Q: The target is an integron gene cassette protein from Pseudomonadota.

Target sequence: MEAEDFYKETSIKITLGHLLLAWEVLSDKFSDLQSHDSLSEEERRAIWGLADLLENSLAENGVTEKPQAEWAALISKAKEYMKTVPVDFLE

Starting binder: MSEIERRVLRATLTIEVGEGNYALTAGRIERLKRQIAIAEADGESTAEWRQKPRNKLANAKARLAELAEELVEWRKRRVIYERMLAEERAQ

Folding the sequences together gives this model.
Amino acid sequence: MEAEDFYKETSIKITLGHLLLAWEVLSDKFSDLQSHDSLSEEERRAIWGLADLLENSLAENGVTEKPQAEWAALISKAKEYMKTVPVDFLE
Amino acid sequence: MSEIERRVLRATLTIEVGEGNYALTAGRIERLKRQIAIAEADGESTAEWRQKPRNKLANAKARLAELAEELVEWRKRRVIYERMLAEERAQ
Repeated sequence: MEAEDFYKETSIKITLGHLLLAWEVLSDKFSDLQSHDSLSEEERRAIWGLADLLENSLAENGVTEKPQAEWAALISKAKEYMKTVPVDFLE
Repeated sequence: MSEIERRVLRATLTIEVGEGNYALTAGRIERLKRQIAIAEADGESTAEWRQKPRNKLANAKARLAELAEELVEWRKRRVIYERMLAEERAQ
């Protein structure tokens, strides 16, 4: 693998409900990763970069700013959706 | 590929990544401004819910300034490398 190969852009397919819940986890539960020394600076950049990309994709798909109670309701619906994801993809 | 050609390629790829990151961060700043406005108008939002996007906005603005500075430096480097490549090819 040449160094230039790392710059190749890729695409993945993910459902909107999966995307939303994954972003919520990254933005909330792992917000303190920079305060923990378990990850290198490069690894933190990868995770924060991913979170930024997911946030932009949510906005492009109409998941945008809303009042706190409406956001909480949306996350609850996304959790119900995620019950349809096969368990064996989780481990 | 010569060393000079490799430096031009790397600089070009780095600039493209940086320009993409700049655009993503600028878009995130605008979304955070709207999120703050919605949270402040929401009479039932918590102080934590209102403060979180303000903190994120400050960090995003700092990151945007850093990206702008990095892009200026990489564009200067690319000009130098492109000149060196033209001189190499003229020989």

A: All structures and binding outcomes here are computed predictions, with no experimental measurement behind them.

Q: In the first step, which way does affinity for the target move with V79A?

A: Nowhere; predicted affinity stays about where it is. The binder's Val79, in helix 2, has no steady contact with the target, and neither does the smaller alanine. The starting design remains the reference, the best design so far.

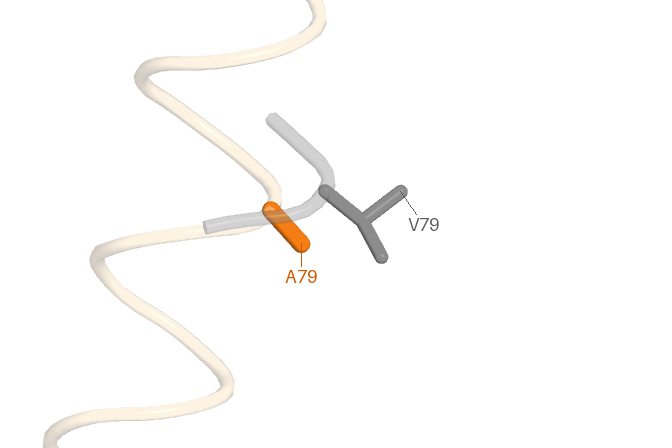
V79A has no target residue close enough to draw; in these close-ups, old side chains are gray, new ones orange and target residues blue. Dashes in these pictures mark polar contacts in a single prediction; a bond that most other predictions lack is treated as absent in the text.

Q: How should R28H+E66M rank against the reference?

A: Above it in predicted binding, so this becomes the reference. In helix 1, the binder's Arg28 forms salt bridges with the target's Asp52 and Glu55. His28 lies against both instead, and nearby Thr25 gains a hydrogen bond to Asp52. In helix 2, Glu66 has no steady contact, while Met66 just grazes the target's Arg45. A compact ring may fit this acidic patch better than a long charged chain, but neither substitution can be credited alone.

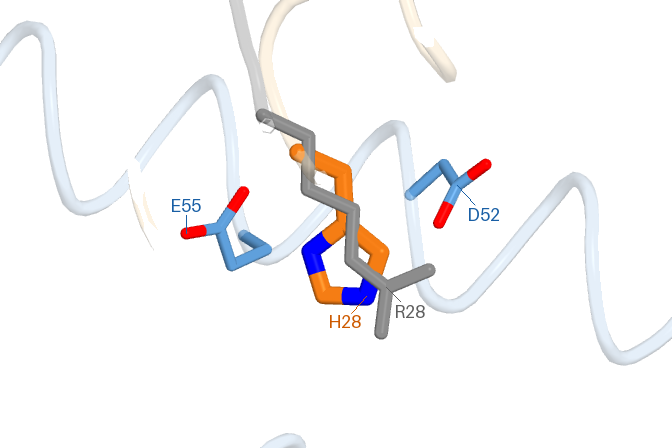
R28H is shown with the target's Asp52 and Glu55.

Q: How would L13P+T46E+E70W change engagement with the target?

A: It is predicted to weaken engagement greatly, with no reliable bound pose, and the reference stands. There, the binder's Leu13 rests against the target's Glu4 and Tyr7, the backbone of loop residue Thr46 hydrogen-bonds to the target's Gln68, and Glu70 pairs with the target's Arg45. Proline tends to disrupt helices, glutamate adds charge to the loop, and tryptophan cannot form a salt bridge. Any of these could contribute.

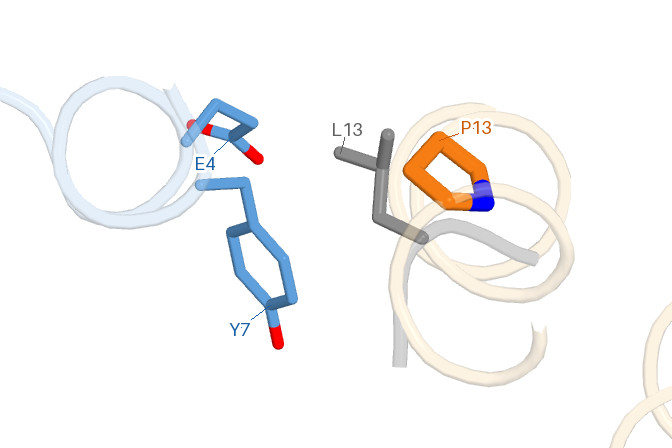
L13P, laid onto the earlier design's pose, is shown with the target's Glu4 and Tyr7.

Q: Would one anticipate weaker binding from Q35R+K56H?

A: No, comparable binding is predicted, and neither substitution is kept. The binder's Gln35, in helix 1, lies against the target's Glu65 and hydrogen-bonds to the backbone of its Lys66; arginine keeps only the packing. In helix 2, Lys56 hydrogen-bonds to the target's Ser27, whereas His56 rests on that serine and bonds to its backbone. The binder's His28 also trades packing on Asp52 for a hydrogen bond. Gains and losses may cancel.

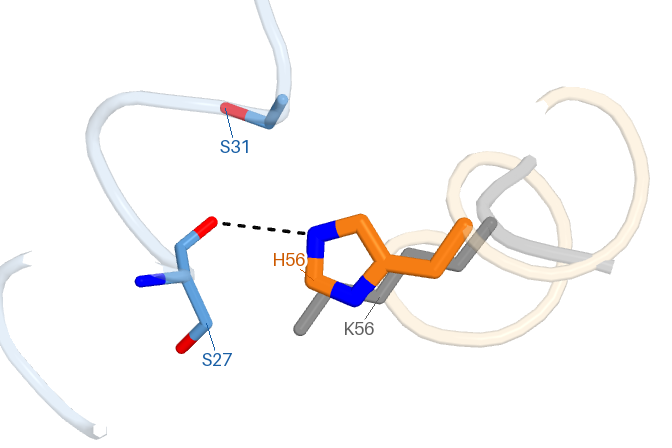
K56H is shown with the target's Ser27 and Ser31.

Q: Rate L9I+I38H+W49Y as a modification to binding.

A: Very harmful, by prediction. No dependable pose emerges, and the set is dropped. In the reference, the binder's Leu9 touches the target's Glu4, Ile38 lies along the target's Glu65, Lys66 and Pro67, and Trp49 rests on its Gln68 and Trp71. Isoleucine branches closer to the backbone than leucine, histidine is more polar than isoleucine, and tyrosine offers less ring surface than tryptophan. Poorer nonpolar packing is plausible, though the blame cannot be divided.

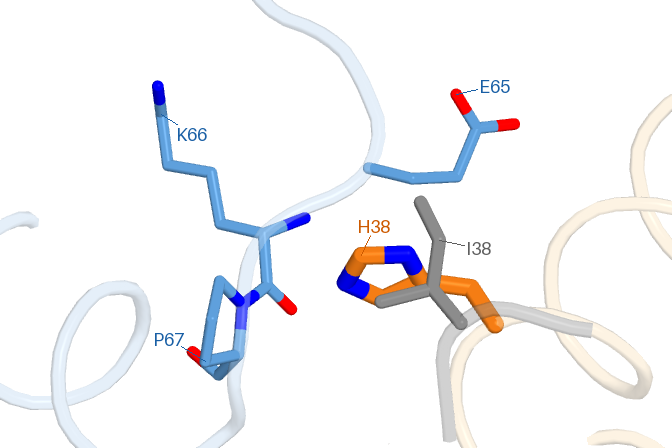
I38H is shown with the target's Glu65, Lys66 and Pro67.

Q: Which way does affinity move with T46L?

A: Sharply downward in the prediction, with no trustworthy pose, so Thr46 stays. Its hydrogen bond to the target's Gln68 uses the backbone, which leucine also has, so the contact alone does not explain the loss. Threonine's small, polar, branched side chain may hold the loop in shape. That would also fit the result of the set containing T46E.

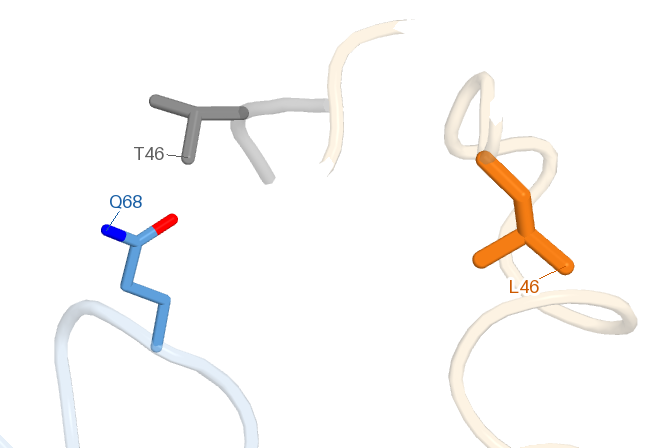
T46L, laid onto the earlier design's pose, is shown with the target's Gln68.

Q: How should K56H alone rank against the reference?

A: Above it in predicted binding, and it is carried forward. Lysine's hydrogen bond to the target's Ser27 gives way to a ring resting on Ser27 and Ser31, perhaps a better match for these small, uncharged residues. The binder's His28 again switches to hydrogen-bonding with Asp52, while its Arg31 loses contact with the target's Glu65 and its Asp42 loses a bond to the Gln68 backbone. The comparison with Q35R+K56H suggests that Q35R offsets the benefit.

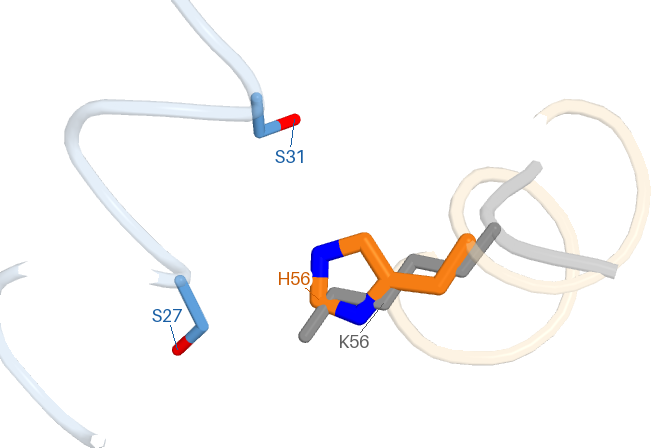
K56H is shown beside the target's Ser27 and Ser31.

Q: How would R10F+R31K change engagement?

A: It greatly weakens predicted engagement and is discarded. Both positions are in helix 1. The binder's Arg10 forms a salt bridge with the target's Glu4, while phenylalanine finds no steady partner. Arg31 lies against the target's Glu55 and Ala59, pairs with Glu55 and hydrogen-bonds to Asn56. Lysine retains the Glu55 packing and the Asn56 bond, but loses the salt bridge and Ala59. The binder's Thr25 also lets go of Asp52. Lost charge pairing is a likely cause, at either site or both.

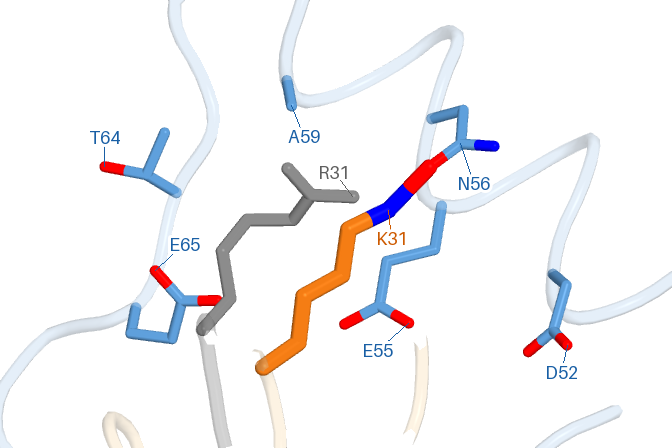
R31K is shown with the target's Asp52, Glu55, Asn56, Ala59, Thr64 and Glu65.

Q: Would one anticipate weaker binding from K61Q?

A: No, similar binding is expected, and the reference is unchanged. Neither lysine nor glutamine at this helix 2 position steadily touches the target, so the charge appears to matter little.

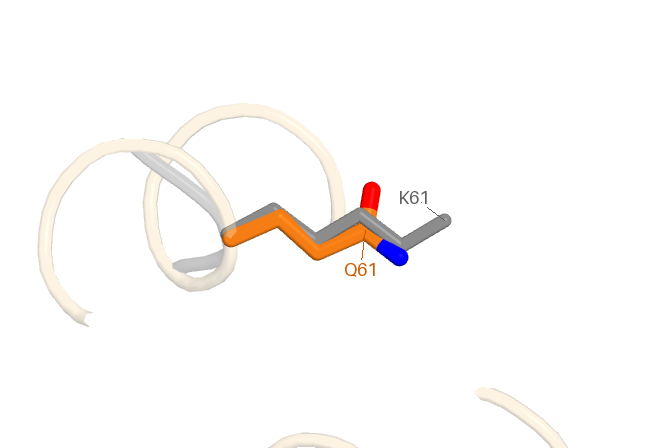
K61Q is shown with no target residue near enough to draw.

Q: Rate L24N+T25N+E70D as a modification to binding.

A: Harmful, according to the prediction, so it is not kept. The binder's Leu24, in helix 1, sits against the target's Leu53 and Asn56. Asparagine keeps contact with Asn56 and adds a backbone hydrogen bond, but loses Leu53. Asn25 preserves threonine's bond to the target's Asp52, and Asp70 preserves the salt bridge to its Arg45. Elsewhere, the binder's Arg6 gains a salt bridge with Glu4, and its Val17 slips off Tyr7. With those polar links intact, lost hydrophobic packing is a reasonable suspect.

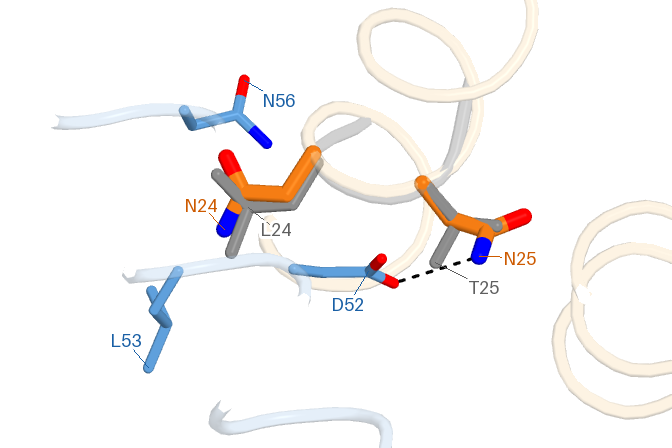
L24N+T25N is shown with the target's Asp52, Leu53 and Asn56.

Q: Which way does affinity move with D42N+W49D?

A: Far downward, as computed, with no credible pose; the reference stands. The binder's loop residue Asp42 only brushes the target's Pro67 and Gln68, and asparagine is similar in size. Trp49 covers the target's Gln68 and Trp71, which a small, charged aspartate could hardly do. Both sets that replace Trp49 fare badly, suggesting a need for its broad ring, though neither isolates it.

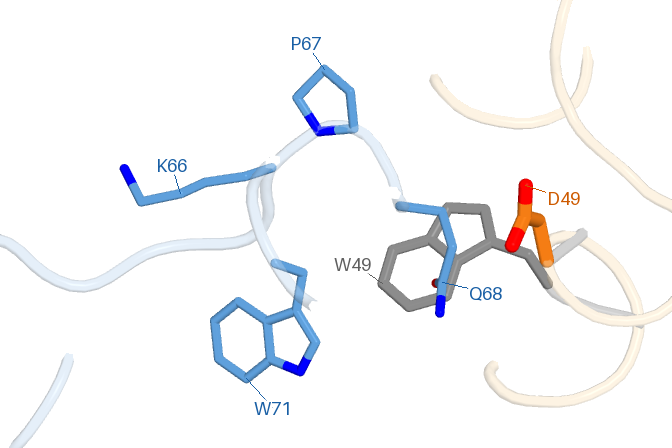
W49D is shown with the target's Lys66, Pro67, Gln68 and Trp71.

Q: How should R31S+Q35H rank against the reference?

A: Far below it in predicted binding, and it is dropped. The binder's Ser31 hydrogen-bonds to the target's Glu55 and Glu65, but gives up arginine's salt bridge, its packing and its bond to Asn56. His35 still touches Glu65 but lacks glutamine's bond to the target's Lys66 backbone. Together with the lysine variant, this suggests that position 31 benefits from arginine's reach and flat, charged tip, although other substitutions accompany both.

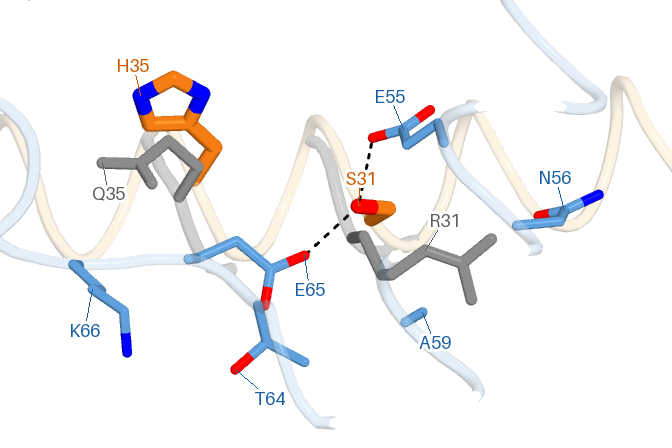
R31S+Q35H is shown with the target's Glu55, Asn56, Ala59, Thr64, Glu65 and Lys66.

Q: How would H28R+Q35W+H56Q change engagement?

A: It weakens engagement in the model, so the reference holds. The binder's His28 lies against the target's Trp23 and Glu55 and hydrogen-bonds to Asp52. Arginine restores the original salt bridges, but the Trp23 contact goes, as does Thr25's bond to Asp52. Trp35 reaches the target's Trp71 yet loses the Lys66 backbone bond, and Gln56 scarcely meets the serines that histidine covers. More salt bridges need not mean better predicted binding.

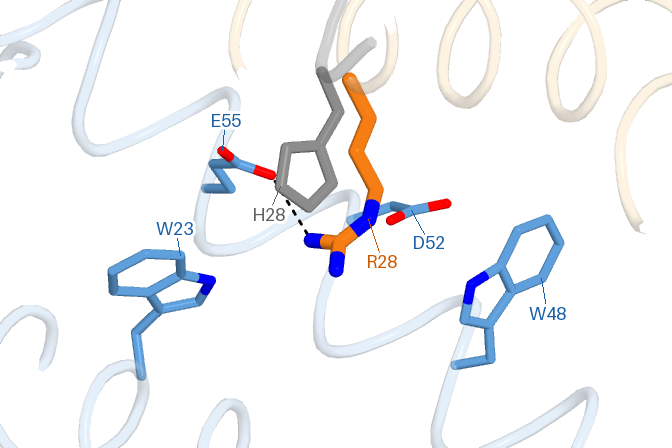
H28R is shown with the target's Trp23, Trp48, Asp52 and Glu55.

Q: Would one anticipate weaker binding from V79A on the current reference?

A: No, comparable binding is again predicted. Neither side chain makes steady contact with the target, and Val79 stays.

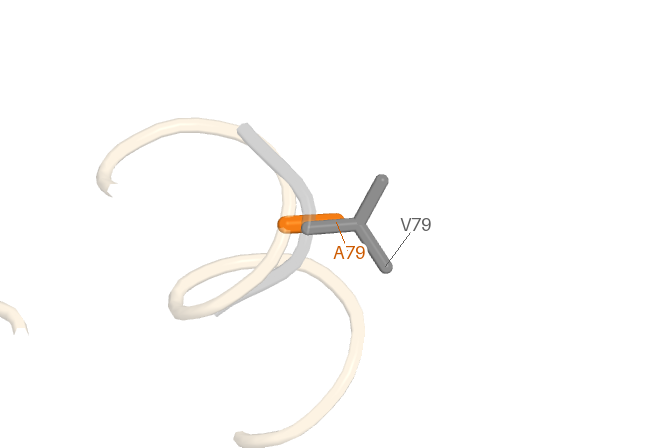
V79A is shown with no target residue in drawing range.

Q: Rate G20R+N21Q+K61Q as a modification to binding.

A: Most likely beneficial, by prediction, and this becomes the reference. None of the original residues steadily touches the target. In helix 1, the binder's Arg20 now forms a salt bridge with the target's Glu9, and Gln21, longer than asparagine, reaches its Asp52 with a hydrogen bond. The binder's Asp42 regains its bond to the Gln68 backbone. Gln61 makes no steady contact and is neutral alone, so the gain probably comes from position 20, 21 or both.

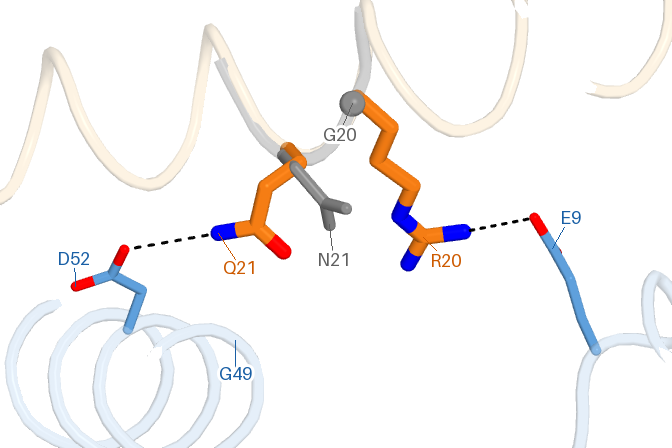
G20R+N21Q is shown with the target's Glu9, Gly49 and Asp52.

Q: Which way does affinity move with S45K+R63F?

A: Steeply downward in the prediction, and the pair is rejected. At loop position 45 of the binder, serine and lysine both only skim the target's Gln68. In helix 2, Arg63 rests on the target's Trp48; phenylalanine keeps that contact and adds the target's Arg45. The contacts do not explain the drop. A disturbed loop or the loss of arginine's attraction to the aromatic ring is possible.

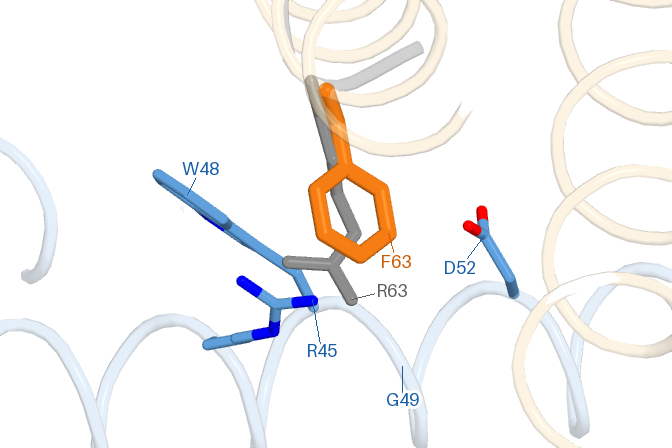
R63F is shown with the target's Arg45, Trp48, Gly49 and Asp52.

Q: Which design is best overall?

A: The one carrying G20R+N21Q+R28H+K56H+K61Q+E66M. Its predicted binding is far better than the starting design's, and its interface is modelled with confidence.

Final binder: MSEIERRVLRATLTIEVGERQYALTAGHIERLKRQIAIAEADGESTAEWRQKPRNHLANAQARLAMLAEELVEWRKRRVIYERMLAEERAQ

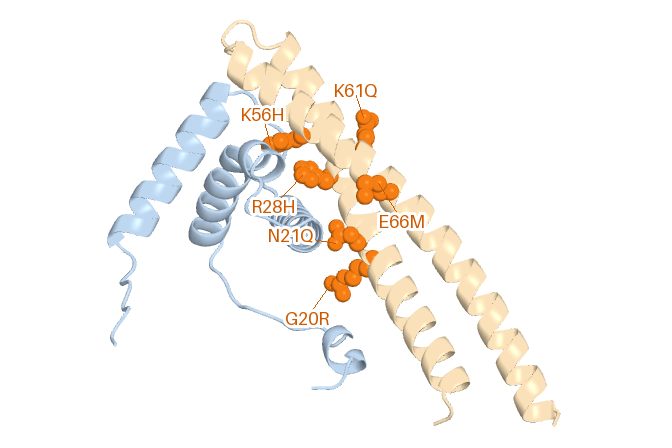
The final complex shows the target in pale blue, the binder in pale orange and the side chains that differ from the start as orange spheres.

Q: What does this target want from a binder?

A: The predictions favor a helix 1 that meets the target's acidic residues with positive charges and hydrogen bonds. The binder's Arg6, Arg20, Arg31 and Arg34 pair with Glu4, Glu9, Glu55 and Glu65, respectively, while its Gln21, Thr25 and His28 bond to Asp52. Its Gln35 suits the target's Lys66 backbone, a bond that arginine, histidine and tryptophan all miss.

They also favor nonpolar packing: the binder's Leu13 and Val17 on Tyr7, Leu24 on Leu53, Ile38 beside Pro67, and Trp49 on Trp71. Along helix 2, the binder's His56 fits against Ser27, Arg63 rests on Trp48, and Lys52 and Glu70 pair with the target's Asp28 and Arg45.

They argue against replacing the binder's Thr46 and, less directly because the substitutions come in groups, against shortening Arg31, replacing Trp49 or Arg63, putting proline in helix 1, or making the hydrophobic contacts polar. Binder positions 61 and 79 appear to matter little.